Side-chain edits to a minibinder against a Bacillaceae PRD domain-containing protein

The binder covers a largely helical surface of a PRD domain-containing protein from Bacillaceae, where nonpolar side chains lie among acidic and polar ones. All structures and outcomes here are computed, so each statement about binding is a prediction from a modeled interface and not a measurement.

Target sequence: MDASLKERIDLLHNTNQINDDIFHRLPDIFEKVEKFLDVKLTEENAGSFASHISVALQRISEKKAVTEIAAELETVIEKNPDFYQYAKQLLSENSGDVDINAEAAFITLYFCLLTGRENE

Starting binder, 71 residues: QVYDFRSEEGAARWVADVARGDIEFTVRDMSRSDLRRALRALLLALAGQGFTPEQRERLRRLRREARELAQ

Computed backbone of the complex, before any changes:
């Protein structure tokens, strides 16, 4: 894991924005994303993504996942079904019965940004 | 002022400047491509943590204006 990205995740944990389970899972999650997208995650390209997925996992653990898919995201997930399915797979590992579809739509947009894939 | 909406950093800088009210910005002159990127940046900013309630309301108003232009 990139050192500056680790500092970002340490700060989220130290300020109680994510729990211990999520904090300890994030290195593996980031490695999976790097392999899936064939990219290296750094503070420069992925700082915002790292914060978003970390807090999204916390929302899911608290049963407070966002439930509405914004109109801006509907075409993103329609044009990138591979990214959307993988985002759902990542978020579902410990989600129980929580509906993670809207959270996965946000992650799909981040995958597009990380890869430079034009979703239109 | 010129913002690079193709990069996450450039879009984030634009969002921060607009939220603070540091710039007078109009979405009316944006290319269709930049308008789409701006809408996504605003969505991501409003979904995340940060910004005061006043700043978030500025971002919401700008998002509404941009959505009308994109239609």
């Amino acid at each position: 894991m990139d050192a500056s990205l680790k500092e970002r995740i340490d700060l989220l944990h130290n300020t109680n924005q994510i729990n211990d389970d999520i904090f300890h899972r994030l290195p593996d999650i980031f490695e999976k994303v790097e392999k899936f997208l064939d990219v290296k995650l750094t503070e420069e390209n992925a700082g915002s993504f790292a914060s978003h997925i970390s807090v999204a996992l916390q929302r899911i653990s608290e049963k407070k996942a966002v439930t509405e898919i914004a109109a801006e995201l509907e075409t993103v997930i329609e044009k990138n079904p591979d990214f959307y399915q993988y985002a759902k797979q990542l978020l579902s590992e410990n989600s129980g019965d929580v509906d993670i579809n809207a959270e996965a739509a946000f992650i799909t947009l981040y995958f597009c940004l990380l890869t430079g894939r034009e979703n239109e | 002022q010129v913002y690079d909406f193709r990069s996450e950093e450039g879009a984030a800088r634009w969002v921060a400047d607009v939220a603070r009210g540091d710039i007078e910005f109009t979405v009316r002159d944006m290319s269709r491509s930049d308008l789409r990127r701006a809408l996504r940046a605003l969505l991501l900013a409003l979904a995340g943590q940060g910004f005061t309630p006043e700043q978030r309301e500025r971002l919401r108003r700008l998002r509404r204006e941009a959505r009308e232009l994109a239609q």

At the start, Leu43, Leu44 and Ala47 of the binder's second helix meet a hydrophobic patch that includes target Phe106, Leu109 and Tyr110. Binder Arg36, Arg37 and Arg63 form salt bridges with target Glu120, Glu118 and Glu72, respectively. Each step makes one edit to the parent sequence, meaning the best design up to that point.

The first step puts glutamate in place of binder Arg36, and predicted binding is essentially unchanged. The arginine lies against target Glu120 and pairs with its charge, whereas the glutamate finds no lasting partner. That salt bridge appears dispensable in this design, and the parent sequence stays as it is.

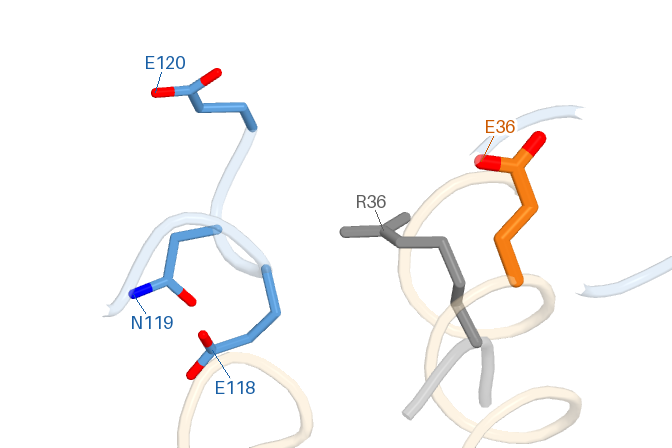
Glutamate (orange) in place of binder Arg36 (gray), with target Glu118, Asn119 and Glu120 in blue. Each close-up shows one of several predicted models, with close polar atoms joined by dashes; some don't hold up in repeat predictions, and the text doesn't count them.

With lysine in place of Arg28, in a binder loop, the design scores level with the parent sequence. Neither residue makes a stable contact with the target, and the charge is conserved. The edit is not kept.

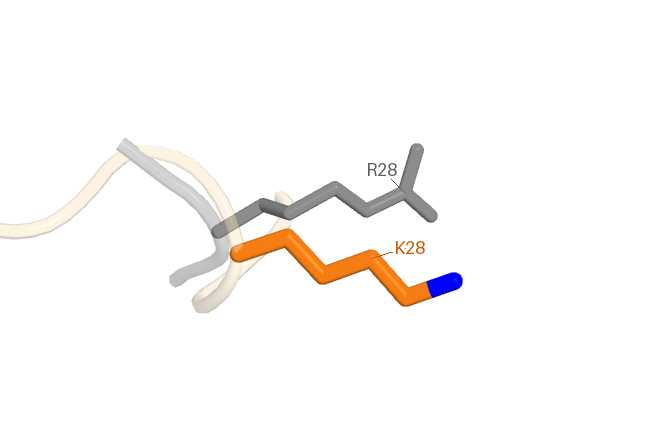
Lysine in place of binder Arg28, with no target residue near enough to show.

Isoleucine in place of Arg63, in the binder's third helix, is predicted to impair binding. Isoleucine cannot replace the arginine's salt bridge to target Glu72, and the variant has no reliably modeled position on the target. The charge pair probably helps locate the binder, and Arg63 stays.

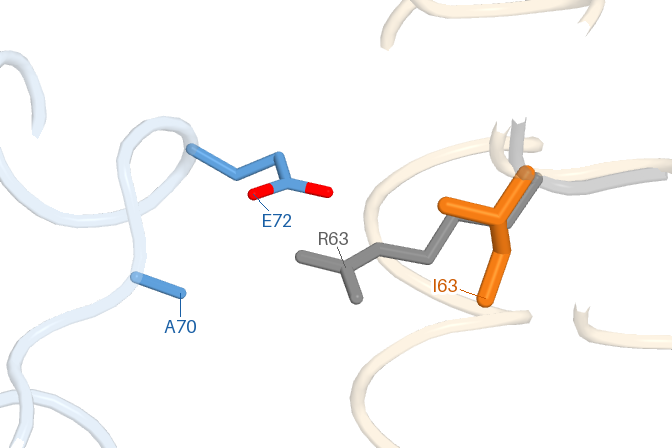
Isoleucine in place of binder Arg63, overlaid on the earlier pose near target Ala70 and Glu72.

The next step, lysine in place of Glu9 in the binder's first helix, is predicted to bind more tightly. The glutamate sits close to target Glu44, a like charge, while the lysine rests against that residue and forms a salt bridge. Turning repulsion into attraction is the likely source of the gain. This variant becomes the parent sequence.

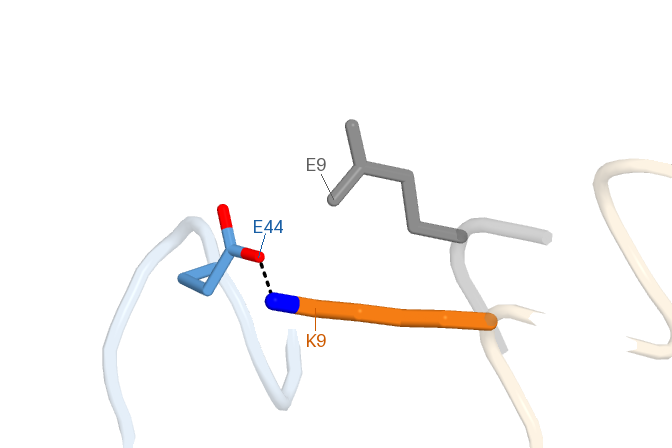
Lysine in place of binder Glu9, beside target Glu44.

Glycine in place of binder Arg40 makes no appreciable difference to predicted binding. The arginine lies along target Val76 and Leu109, but the glycine only grazes Leu113 and Asn119, and the binder sits differently. The new arrangement may compensate for the missing side chain. Arg40 is retained.

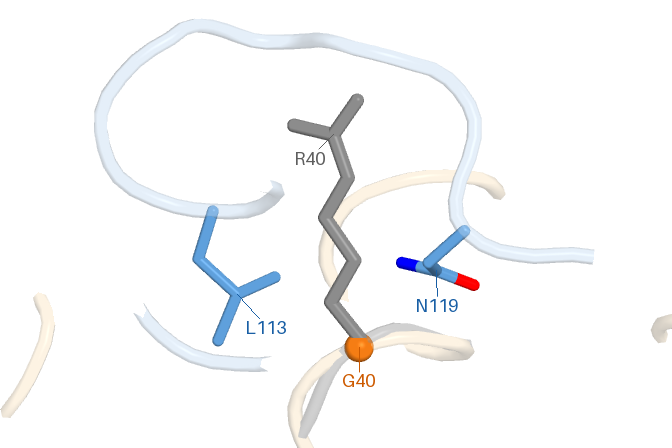
Glycine in place of binder Arg40 near target Leu113 and Asn119, with the old binder overlaid on the new pose.

When asparagine stands in place of binder Leu39, the design scores about the same as the parent sequence. The leucine's contact with target Glu72 disappears, the asparagine makes no consistent contact, and the pose again differs. The leucine contact seems nonessential, but the edit is not adopted.

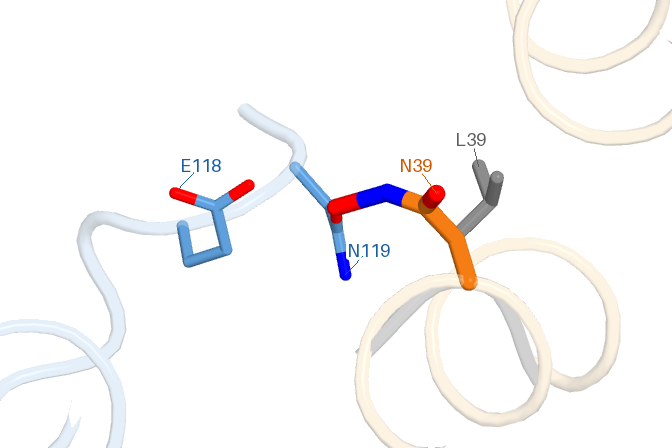
Asparagine in place of binder Leu39 near target Glu118 and Asn119, with the old binder overlaid on the new pose.

Arginine in place of Ala11, in the binder's first helix, is predicted to improve binding. Alanine has no persistent contact, and the longer arginine just reaches target Leu113. Binder Glu8 also gains contact with target Asn45 and hydrogen bonds to Ser48, including its backbone. The benefit may therefore come largely from better seating of this helix. The parent sequence now carries Lys9 and Arg11.

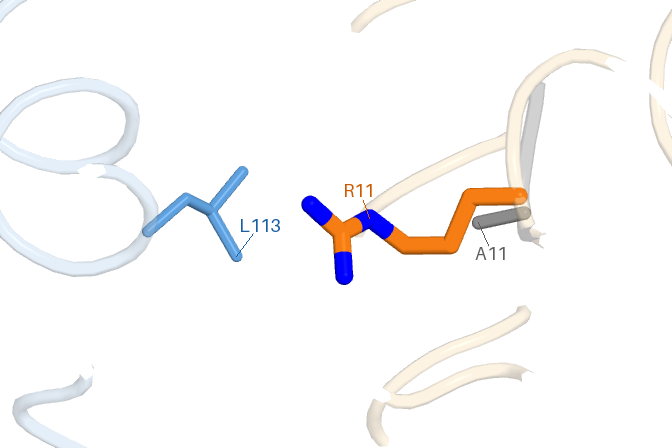
Arginine in place of binder Ala11 near target Leu113, with the old binder overlaid on the new pose.

A design with serine in place of binder Arg11 scores far below the parent sequence. The light contact with target Leu113 gives way to a complex that cannot be modeled with confidence. Both short residues tried here trail arginine, suggesting that reach or charge matters, although so small a contact does not explain so large a loss. Arg11 stays.

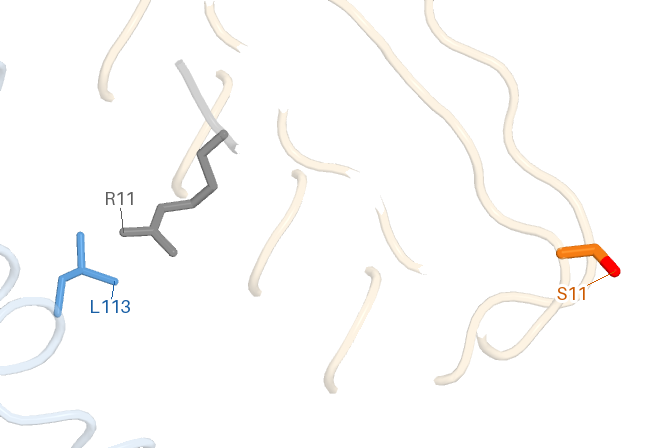
Serine in place of binder Arg11, overlaid on the earlier pose near target Leu113.

With leucine in place of Ala47, the binder is predicted to bind more weakly. Alanine touches target Phe106, and leucine adds Leu73, but the binder shifts. Despite some new contacts elsewhere, binder Leu43 loses target Leu73, and binder Arg36 and Arg37 lose their salt bridges to target Glu118. The extra bulk seems to displace the helix, so alanine is kept.

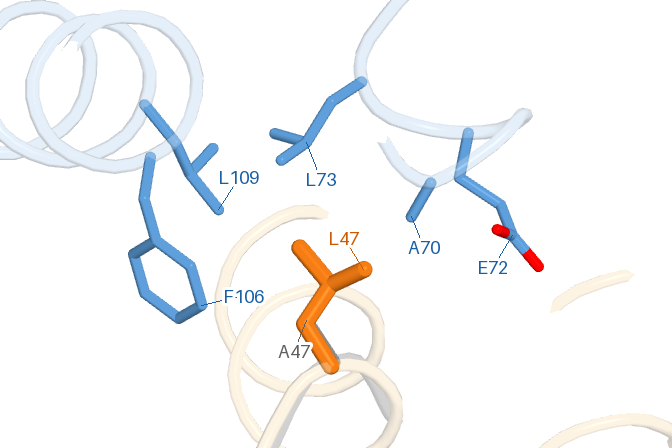
Leucine in place of binder Ala47 near target Leu73 and Phe106, with the old binder overlaid on the new pose.

Phenylalanine in place of binder Leu44 is predicted to impair binding severely. Leucine nestles against target Leu109 and Tyr110, whereas the variant has no dependable pose. The rigid ring is hydrophobic but probably too large for this space, and the edit is discarded.

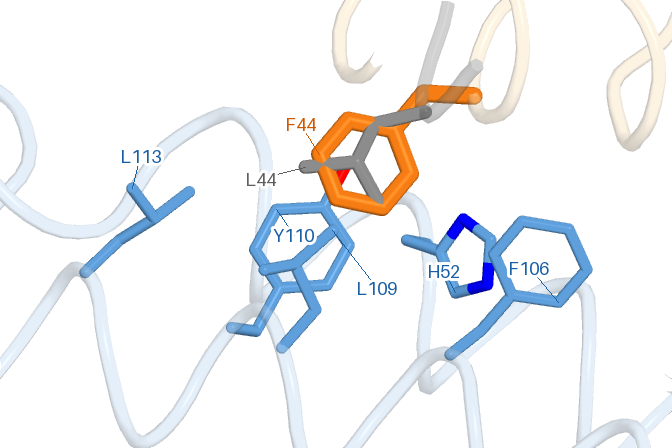
Phenylalanine in place of binder Leu44, among target His52, Phe106, Leu109, Tyr110 and Leu113.

Lysine in place of the same Leu44 scores below the parent sequence. It keeps contact with target Tyr110 and hydrogen bonds to Ser48, but gives up Leu109. The binder shifts and gains some packing elsewhere, while its Glu8 loses target Asn45 and the Ser48 backbone, and its Arg36 loses the bridge to target Glu118. A charged group appears ill suited to this nonpolar site, and leucine remains.

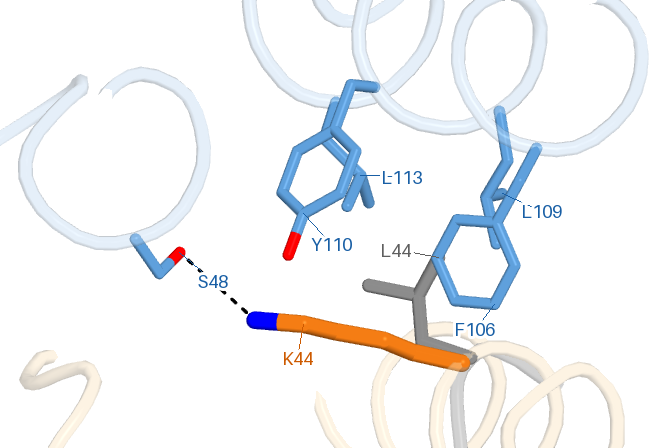
Lysine in place of binder Leu44 near target Ser48 and Tyr110, with the old binder overlaid on the new pose.

For valine in place of binder Leu44, predicted binding holds steady. In a different pose, the valine meets target Phe106 instead of Leu109 and Tyr110. The patch seems to accept a smaller aliphatic residue, but the parent sequence is unchanged.

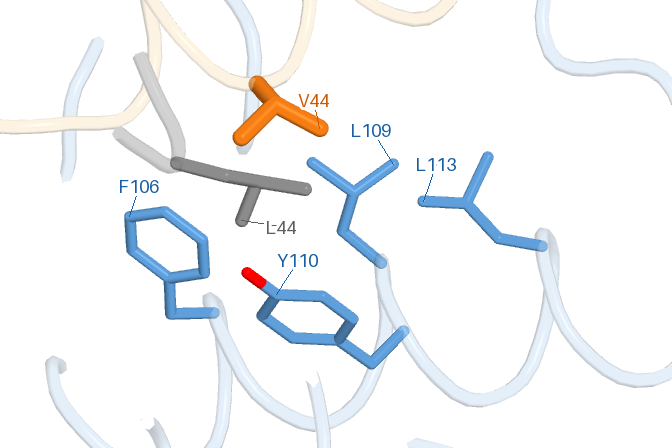
Valine in place of binder Leu44, near target Phe106, Leu109, Tyr110 and Leu113.

Glycine in place of Arg67, in the binder's third helix, is predicted to bind much more weakly. The arginine's salt bridge to target Glu72 vanishes with nothing to replace it. Binder Leu43 trades target Leu73 and Phe106 for Leu109, and binder Arg40 gains a hydrogen bond to the target Arg117 backbone. The lost charge pair is a plausible cause, though glycine may also loosen the helix. Arg67 is retained.

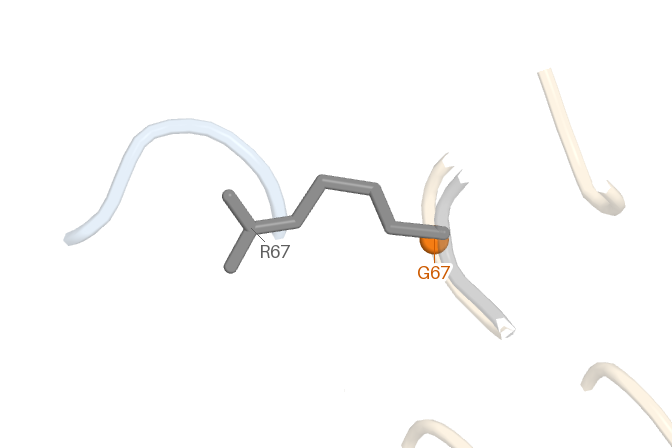
Glycine in place of binder Arg67, with the old binder overlaid on the new pose and no target residue near enough to show.

Tryptophan in place of binder Leu44 scores far below the parent sequence. Where leucine fits against target Leu109 and Tyr110, tryptophan leaves the binder's placement uncertain. Taken with phenylalanine, this points to a limit on size or shape, and the edit is dropped.

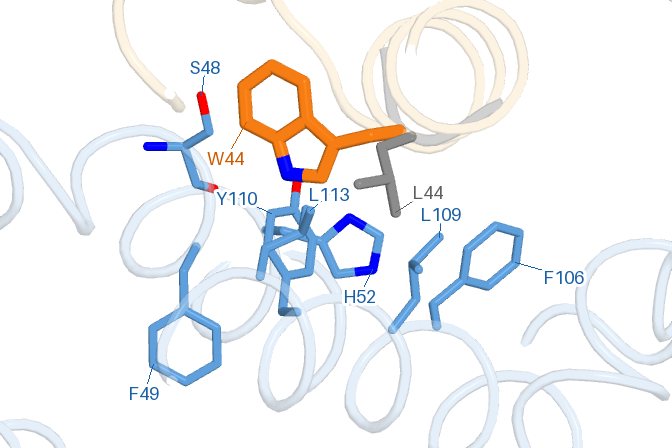
Tryptophan in place of binder Leu44, overlaid on the earlier pose near target Phe106, Leu109 and Tyr110.

Leucine in place of binder Arg36 is predicted to impair binding sharply. Here the arginine forms a salt bridge with target Glu118, which leucine merely brushes, and added contact between binder Glu8 and target Ser48 does not compensate. Since glutamate was tolerated in the starting design, charge alone is an incomplete explanation. The position may favor polar residues, or matter more in this parent sequence, which keeps Arg36.

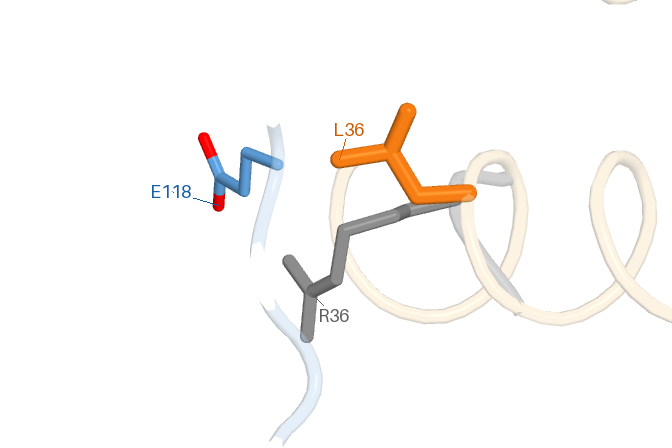
Leucine in place of binder Arg36 near target Glu118, with the old binder overlaid on the new pose.

With methionine in place of binder Arg40, the design is predicted to bind more weakly. Both side chains rest on target Leu109, and binder Glu8 gains packing with target Ser48, but binder Arg36 loses its bridge to target Glu118. The cost may be indirect, as the earlier neutral result with glycine argues against a strict need for charge here. The edit is not kept.

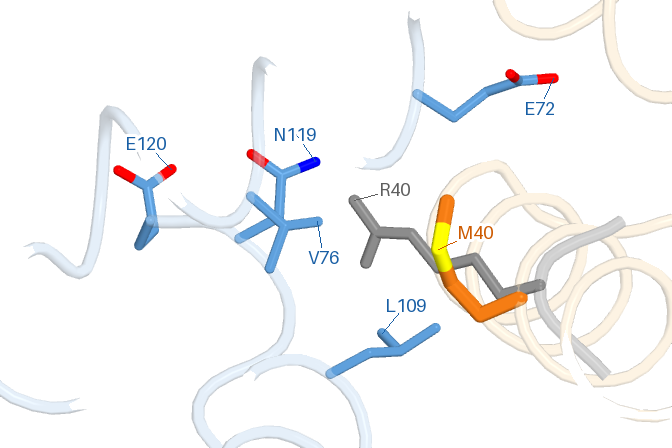
Methionine in place of binder Arg40, near target Val76, Leu109, Asn119 and Glu120.

Aspartate in place of Glu8, in the binder's first helix, is predicted to bind much more tightly. Glutamate touches target Glu44 and Asn45 and hydrogen bonds to Ser48 and its backbone. Aspartate keeps those bonds, fits against Asn45 and Ser48, and adds a hydrogen bond to the Gly47 backbone. The shorter side chain probably presents its carboxylate better to the backbone NH groups. Binder Lys9 also gains a salt bridge to target Glu43, while binder Leu43 moves from target Leu73 and Phe106 to Glu72. Asp8 enters the parent sequence.

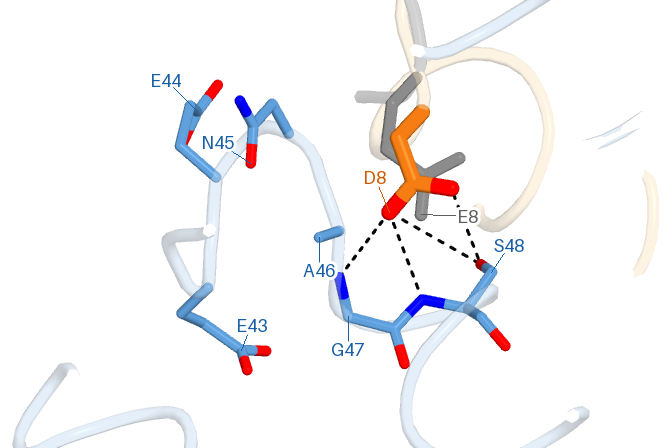
Aspartate in place of binder Glu8, beside target Glu43 through Ser48.

Phenylalanine in place of Trp14, also in the binder's first helix, scores far below the parent sequence. Tryptophan makes no sustained contact with the target, yet the variant cannot be placed reliably. Interface contacts do not explain this, and Trp14 may instead support the binder's own fold. It is retained.

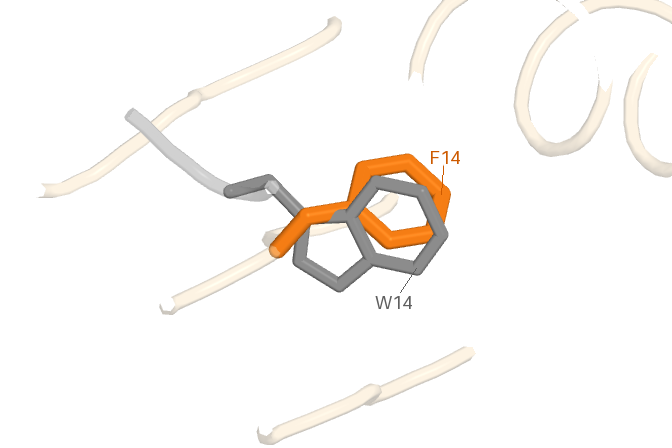
Phenylalanine in place of binder Trp14, overlaid on the earlier pose with no target residue near enough to show.

The best design overall carries Asp8, Lys9 and Arg11, all in the first helix. It has a confidently modeled interface and is predicted to bind much more tightly than the starting binder.

Final binder: QVYDFRSDKGRARWVADVARGDIEFTVRDMSRSDLRRALRALLLALAGQGFTPEQRERLRRLRREARELAQ

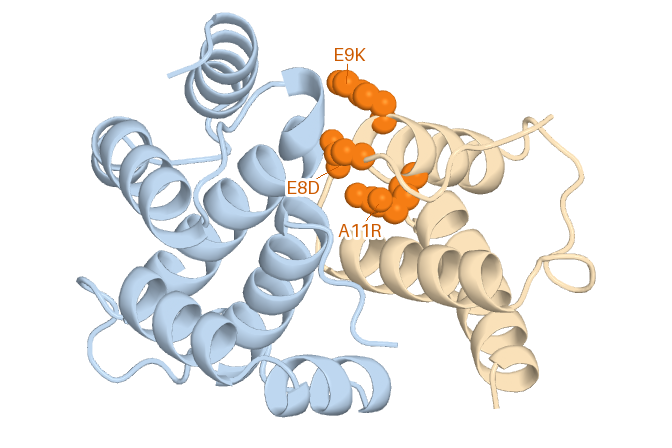
The final complex, with the target in pale blue, the binder in pale orange and the side chains that differ from the start as orange spheres.

Against this target, the predictions favor a short acidic side chain at binder position 8 to accept hydrogen bonds from target Gly47 and Ser48, a positive one at 9 facing target Glu43 and Glu44, and arginine at 11 reaching target Leu113. The hydrophobic patch of target Phe106, Leu109 and Tyr110 is best met by leucine or valine at binder position 44 and a small alanine at 47. The models also favor keeping binder Arg63 and Arg67 beside target Glu72, Arg36 and Arg37 toward the loop bearing target Glu118, and Trp14 despite its lack of steady target contact. They disfavor a negative charge at binder position 9, short residues at 11, aromatic rings or lysine at 44, added bulk at 47, and nonpolar replacements such as leucine at 36, methionine at 40 or isoleucine at 63.